The target is ribosome-binding factor A from Alphaproteobacteria, a protein that helps the small ribosomal subunit mature. The site spans a helix, the neighbouring strands and several loop residues, including the N-terminus. All structures and effects on binding described here are computed by a predictive model, and none is measured.

Target sequence: MRVCLSPRCLKVGEEIKRSLATLLQEPSAIDPMLEGVSLTITETQMSTDVKTARIFLLPLAGKNKGQIIHHLNENKSKIRKLLAKKVYLKHIPQLIFVLDDRFHKNDRINSILKQDTPNSSSNSPINKSDE

Starting design, a helical minibinder of 91 residues: SHMARSLIRAMRRLMREFERTLREYKKVGGDISDMRRIYNRYRRAILKIIKEIKKDPEDEEILNEGFDLYSELLQTYLKLEDDYEEYKDAQ

Folding the sequences together gives this model.
Amino acid sequence: MRVCLSPRCLKVGEEIKRSLATLLQEPSAIDPMLEGVSLTITETQMSTDVKTARIFLLPLAGKNKGQIIHHLNENKSKIRKLLAKKVYLKHIPQLIFVLDDRFHKNDRINSILKQDTPNSSSNSPINKSDE
Amino acid sequence: SHMARSLIRAMRRLMREFERTLREYKKVGGDISDMRRIYNRYRRAILKIIKEIKKDPEDEEILNEGFDLYSELLQTYLKLEDDYEEYKDAQ
Repeated sequence: MRVCLSPRCLKVGEEIKRSLATLLQEPSAIDPMLEGVSLTITETQMSTDVKTARIFLLPLAGKNKGQIIHHLNENKSKIRKLLAKKVYLKHIPQLIFVLDDRFHKNDRINSILKQDTPNSSSNSPINKSDE
Repeated sequence: SHMARSLIRAMRRLMREFERTLREYKKVGGDISDMRRIYNRYRRAILKIIKEIKKDPEDEEILNEGFDLYSELLQTYLKLEDDYEEYKDAQ
């Protein structure tokens, strides 16, 4: 997905972020399995065709993160319908909920991928494009 | 439980196979729509394993490990898809 960085896309992303933050204050209203969950939306990214939004989340508690993301994505259509009632947008994008773990989870996968090519093609500590 | 641990090991094997499969697919310049098809096949297999773990709720920690692995599958796919799109755009 290419991220749209236009001023219009940034405004739409912020509107979605704000409205979702309100909806997710009590996530048990979305799914009872989310009872007692507290989470923060850290970023929204719009696709260039404005049809998809990636919603980056940081759960306050460090456990059950995968379950939280799963239940949010299982309810993405319901959340999108609720979002449509709160925002004035011509088209509401499809939602993808993603854990905000930009500091360390991808390092393990990158380490596995780099096992086969440890040579000079990667001089930086982390190389996001090593194929 | 012994069963739940065996299921986690199977899931970790599927994760390794998925990463290897997508890495090889990118090397041969495959179509991006096939990457999504491959992801969905592994996603469904991993979800079936999680459902089996849920049948025996002996250890909530094992189930949470299963869902963490499932979340990693999505993140791995999104990163590899974005990297491949960027590579193709540079061509």

The binder lays its third helix across the site. One end meets the target's Asn64 to His70, the middle crosses the strands at the target's Leu99 and Arg54, and the acidic far end reaches the target's Met1 and Arg2. Every mutation is made on the binder, in the best design so far, which we call the template and use for comparison.

## Glu72 to glutamine

Glutamine in place of Glu72 is predicted to impair binding. This third-helix glutamate has no stable contact with the target, yet the mutant cannot be docked with confidence. The contacts offer no explanation, though the lost negative charge may matter.

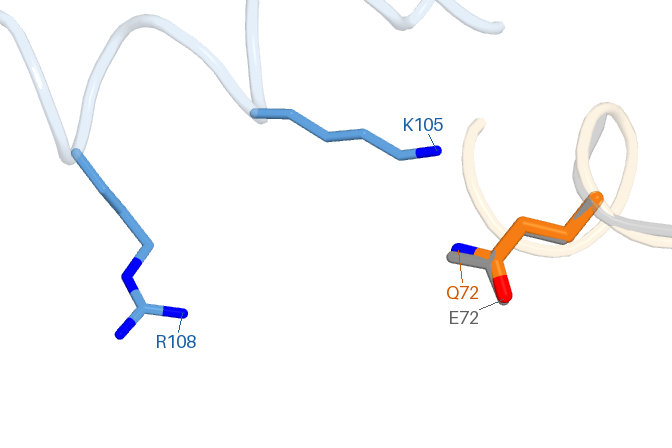
Glutamine (orange) in place of Glu72 (gray), with the target's Lys105 and Arg108 in blue. These views use one predicted model apiece and draw its polar contacts as dashes; the discussion ignores those that don't recur across predictions.

## Gln75 to glutamate

Glutamate in place of Gln75 is predicted to be very harmful. From the middle of the third helix, the glutamine hydrogen-bonds to the backbone of the target's Leu99, while the mutant has no reliable pose. Glutamate keeps the shape but cannot donate a hydrogen bond, and its charge may be unwelcome near the target's Asp101.

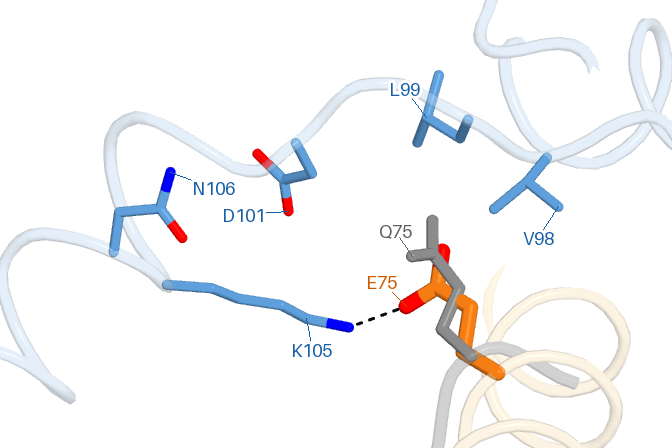
Glutamate in place of Gln75, with the target's Val98, Leu99 and Asp101.

## Asn64 to threonine

With threonine in place of Asn64, the change is predicted to be harmful. Early in the third helix, the binder's asparagine rests against the target's own Asn64; after mutation the docking is uncertain. A shorter, branched side chain probably fits this polar loop less well than an amide.

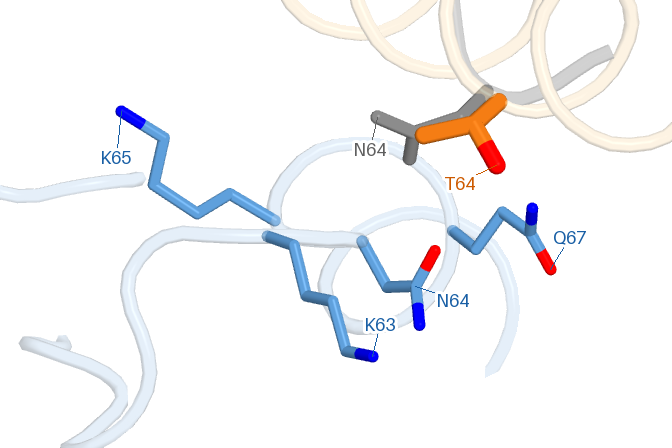
Threonine in place of Asn64, laid onto the template's pose, with the target's Lys63, Asn64 and Gln67.

## Leu78 to tyrosine

Tyrosine in place of Leu78 is predicted to impair binding. The leucine lies against the target's Arg54, on a strand, and the mutant settles into no convincing position. A rigid aromatic ring may be too bulky between helix and sheet.

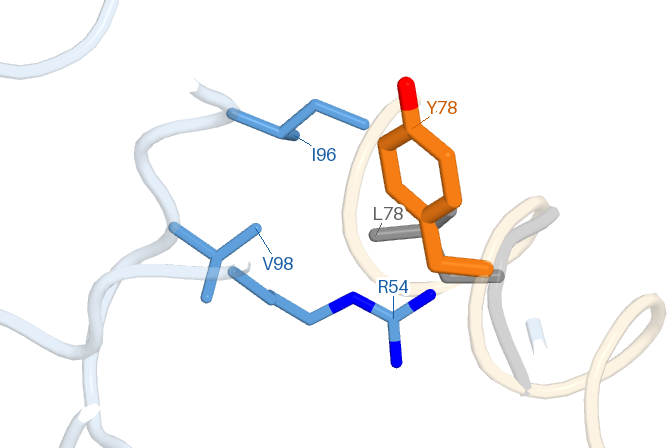
Tyrosine in place of Leu78, with the target's Arg54, Ile96 and Val98.

## Asp83 to proline

Putting proline in place of Asp83 is predicted to impair binding severely. The aspartate has no lasting target contact, but the mutant's placement becomes unreliable. Proline lacks the backbone NH a helix needs, so it probably distorts the stretch carrying the binder's interface residues Asp82 and Glu85.

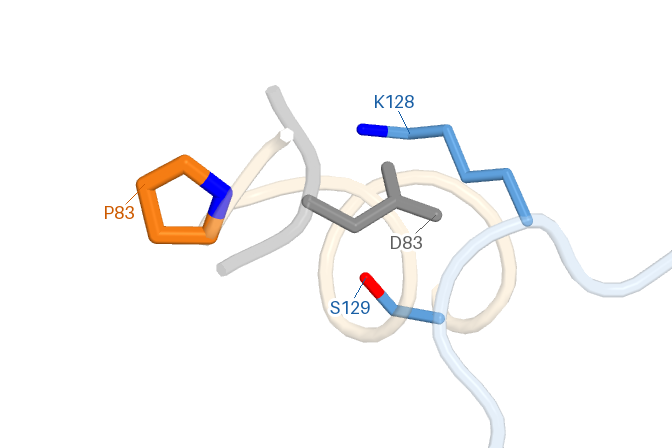
Proline in place of Asp83, laid onto the template's pose, with the target's Lys128 and Ser129.

## Met35 to tyrosine

Tyrosine in place of Met35 is predicted to be harmful. The methionine sits on the second helix without engaging the target, so the contacts do not explain why the mutant docks ambiguously. The ring might disturb the binder's own packing.

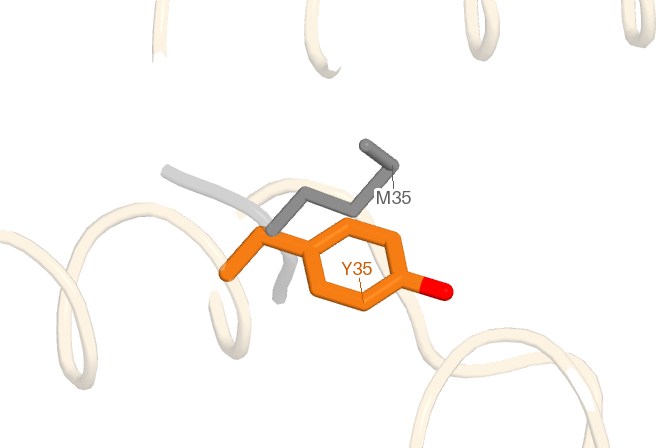
Tyrosine in place of Met35, with no target residue near enough to draw.

## Glu60 to leucine

For leucine in place of Glu60, binding is predicted to be greatly impaired. This glutamate, at the start of the third helix, holds no target residue, yet the mutant lacks a dependable pose. Contacts give no reason, although acidic residues often stabilise the beginning of a helix.

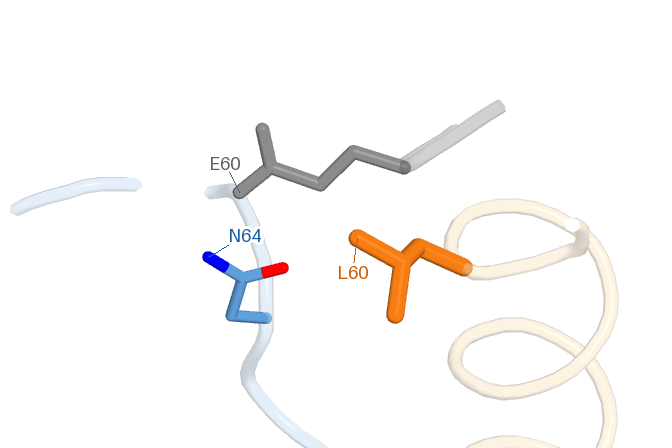
Leucine in place of Glu60, with the target's Asn64.

## Asn64 to arginine

Arginine in place of Asn64 is predicted to be very harmful. The template's contact with the target's Asn64 gives way to an ill-defined complex. Arginine is long and brings positive charge near the target's Lys63 and Lys65; taken with threonine, this suggests the spot prefers a compact, neutral amide.

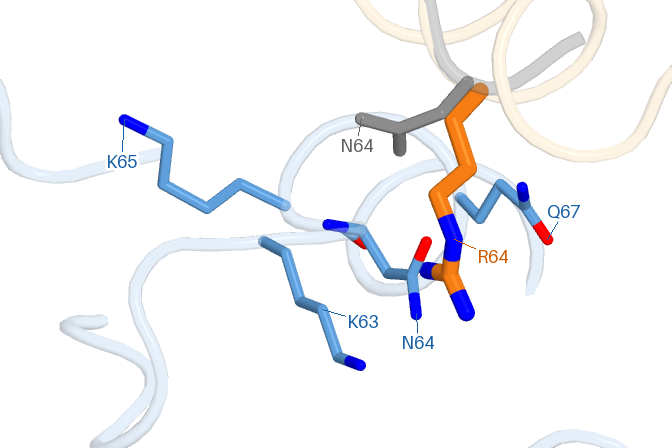
Arginine in place of Asn64, laid onto the template's pose, with the target's Lys63, Asn64 and Lys65.

## Ser71 to alanine

Alanine in place of Ser71 is predicted to improve binding. The serine, on the third helix, only grazes the target's Gly66, Ile69 and Leu99; the binder now shifts, and alanine just brushes Gly66. With no contact gained, the benefit may come from removing a hydroxyl from greasy surroundings, or from alanine's preference for helices. This mutant becomes the template.

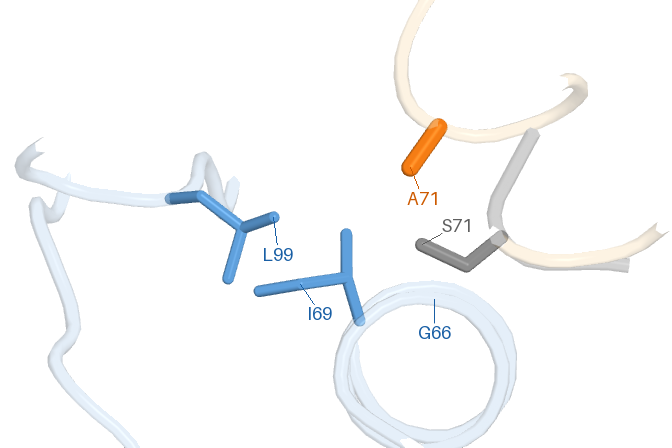
Alanine in place of Ser71, with the target's Gly66, Ile69 and Leu99.

## Leu74 to threonine

Threonine in place of Leu74 is predicted to impair binding sharply. The leucine, one turn beyond the binder's Ala71, makes only glancing contact with the target's Asn73 and Phe97, but without it no clear pose emerges. Threonine is smaller, more polar and less suited to a helix, so it may weaken both the hydrophobic face and its support.

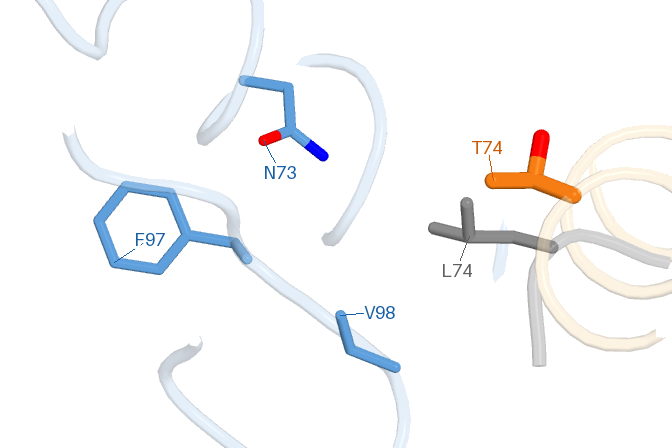
Threonine in place of Leu74, with the target's Asn73, Phe97 and Val98.

## Asp68 to alanine

With alanine in place of Asp68, the mutation is predicted to be highly harmful. The aspartate hydrogen-bonds to the backbone of the target's Gly66, and the mutant cannot be placed reliably. The carboxylate probably accepts an exposed NH near the start of the target's helix, which a methyl group cannot do.

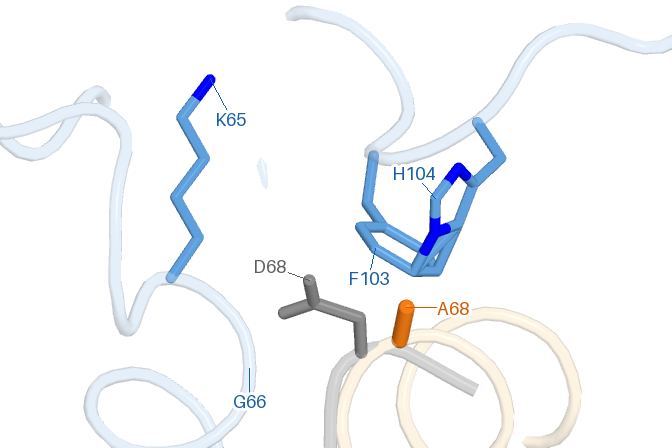
Alanine in place of Asp68, laid onto the template's pose, with the target's Lys65 and Gly66.

## Gln75 to asparagine

Asparagine in place of Gln75 is predicted to be helpful. It keeps the hydrogen bond to the backbone of the target's Leu99 and adds one to the target's Asp101. The pose adjusts, bringing the binder's Leu78 against the target's Val98. Unlike glutamate, asparagine remains a neutral donor, and its shorter reach may let the helix sit closer to the strand. The mutation joins Ala71 in the template.

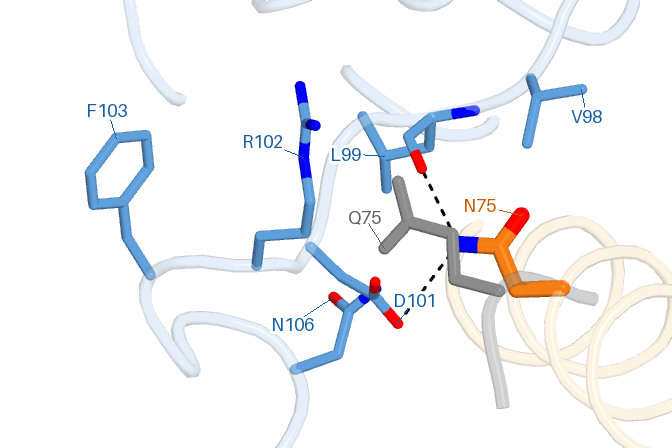
Asparagine in place of Gln75, with the target's Val98, Leu99 and Asp101.

## Glu72 to arginine

Arginine in place of Glu72 is predicted to be harmful. Neither side chain engages the target consistently. In the shifted pose, the binder's Glu81 gains a salt bridge to the target's Arg54, and its Glu85 a hydrogen bond to the backbone of the target's Arg2, so the contacts do not account for the loss. Both replacements here remove a negative charge, which may help at a distance against the target's many basic residues.

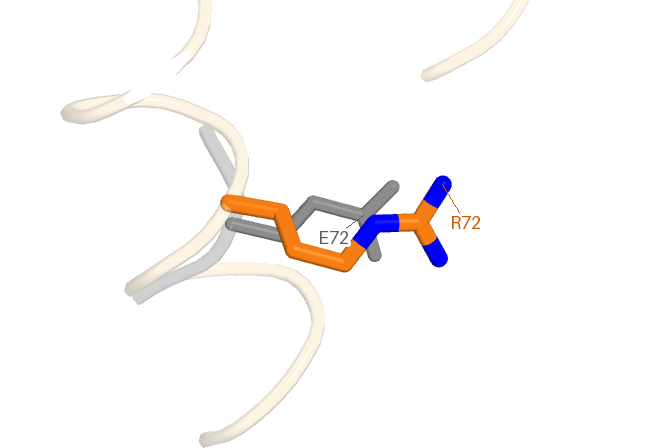
Arginine in place of Glu72, with the old binder laid onto the new pose and no target residue near enough to draw.

## Arg41 to valine

Valine in place of Arg41 is predicted to be harmless, with no real gain. This second-helix position has no persistent target contact before or after. The binder moves and its Glu81 pairs with the target's Arg54, evidently too little to matter, and the template keeps its arginine.

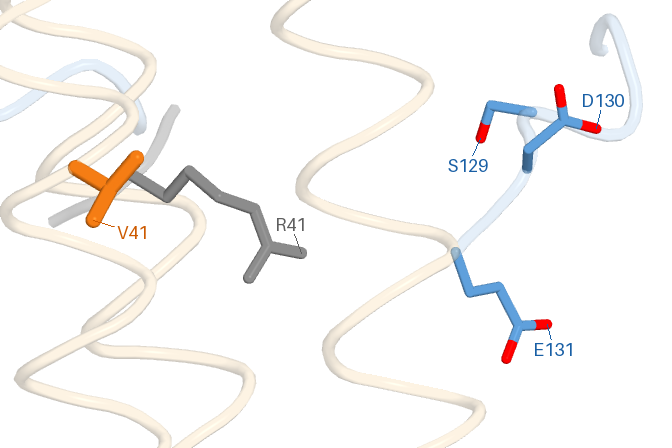
Valine in place of Arg41, with the target's Ser129, Asp130 and Glu131.

## Tyr70 to glutamate

Glutamate in place of Tyr70 is predicted to improve binding greatly. In the template, this third-helix tyrosine merely skims the target's His70, whereas glutamate both lies against the histidine and hydrogen-bonds to it. As the pose shifts, the binder's Leu74 meets the target's Ile96, and salt bridges link the binder's Arg43 and Glu81 to the target's Glu74 and Arg54, respectively. A carboxylate is a good partner for an imidazole, and losing the ring may let the whole helix seat better. This mutant is the new template.

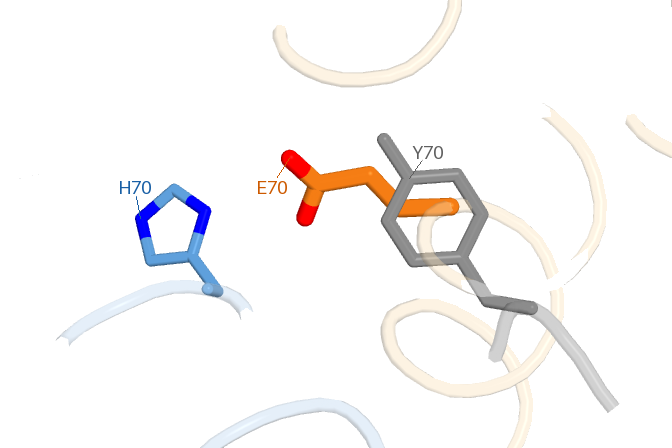
Glutamate in place of Tyr70, with the target's His70.

## Arg43 to methionine

With methionine in place of Arg43, binding is predicted to be essentially unchanged. The second helix loses its salt bridge to the target's Glu74, methionine finds no regular partner, and the pose moves. That bridge therefore seems dispensable and is unlikely to explain the benefit of the binder's Glu70. The template stays as it is.

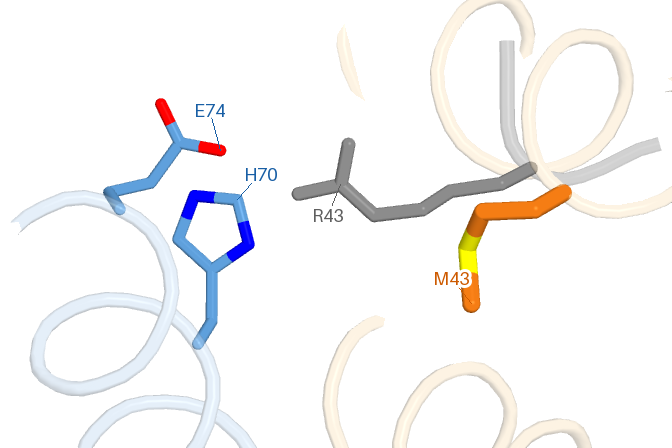
Methionine in place of Arg43, with the target's His70 and Glu74.

## Arg9 to lysine

Lysine in place of Arg9 is predicted to be harmless. The swap preserves the charge at a first-helix position where neither residue holds on to the target. It brings no advantage and is not kept.

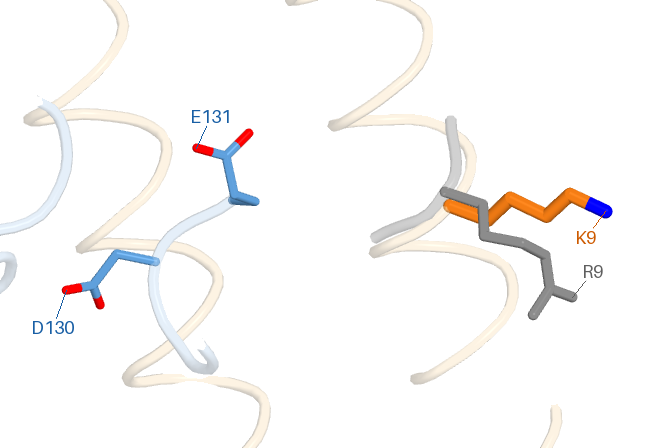
Lysine in place of Arg9, with the target's Asp130 and Glu131.

## Arg9 to alanine

Alanine in place of Arg9 is predicted to make no appreciable difference. Again there is no stable target contact either way, suggesting that neither length nor charge matters much here. The template retains arginine.

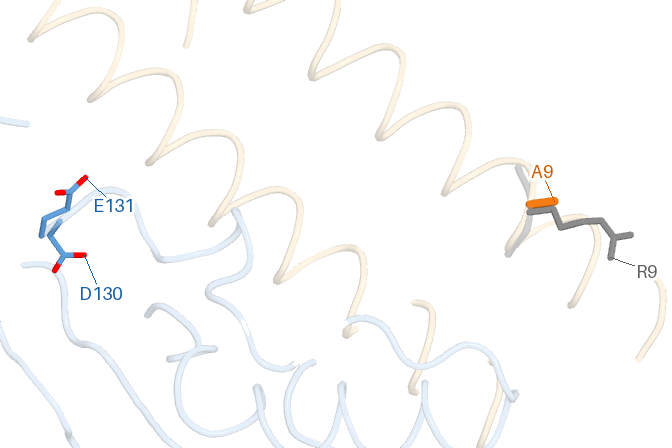
Alanine in place of Arg9, with the target's Asp130 and Glu131.

## Asp82 to asparagine

Asparagine in place of Asp82 is predicted to impair binding. Late in the third helix, the aspartate forms a salt bridge with the target's Arg54 and hydrogen-bonds to the backbone of the target's Met1; asparagine does neither. The binder's Glu81 picks up a bond to that backbone but apparently cannot compensate. With the shape so similar, charge is the likely requirement.

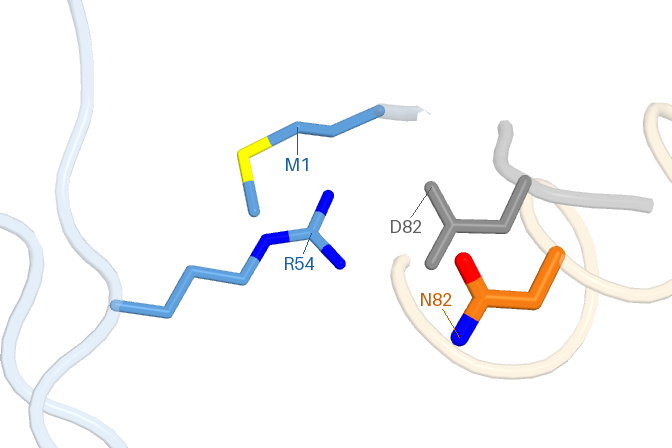
Asparagine in place of Asp82, with the target's Met1 and Arg54.

## What the target favors

The best design carries glutamate in place of Tyr70, alanine in place of Ser71 and asparagine in place of Gln75. It is predicted to bind far better than the starting design, with a confidently modelled interface.

Final sequence: SHMARSLIRAMRRLMREFERTLREYKKVGGDISDMRRIYNRYRRAILKIIKEIKKDPEDEEILNEGFDLEAELLNTYLKLEDDYEEYKDAQ

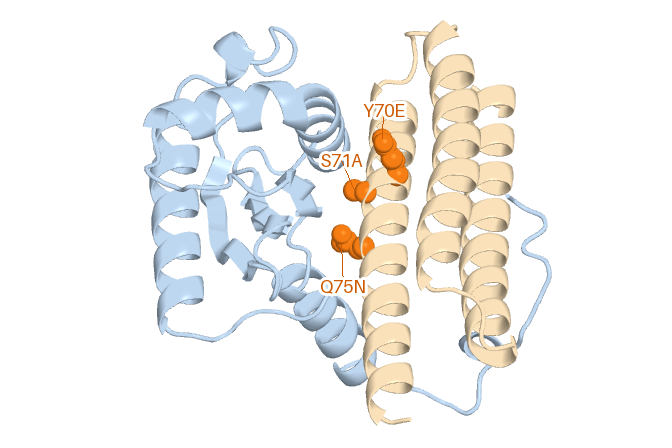
The final complex, with the target pale blue, the binder pale orange and the mutated side chains as orange spheres.

The predictions favor a binder helix with a compact hydrophobic centre and well-placed polar groups around it. In the centre, the binder's Ala71, Leu74 and Leu78 cover the target's Leu99, Ile96 and Val98, respectively. Beside them, a short neutral amide at binder position 75 serves both the target's Leu99 backbone and its Asp101.

At the target's helix and the loop before it, the predictions favor asparagine at binder position 64 for the target's Asn64 and Gln67, aspartate at 68 for the Gly66 backbone, and glutamate at 70 for His70. The binder's Phe67 also rests on this helix, though it is never mutated. At the other end, the target's Arg54, Met1 and Arg2 are met by acidic side chains: the binder's Asp82 and the untested Glu81, Glu85 and Asp89.

The changes to avoid, on these predictions, are proline within the binding helix, threonine or arginine at binder position 64, threonine at 74, an acid at 75, and tyrosine at 35 or 78. Removing the acids at 68 and 82 is also disfavored, as is replacing those at 60 and 72 despite their lack of stable contacts. The binder's arginines at 9, 41 and 43 tolerate the substitutions tried, with no predicted gain.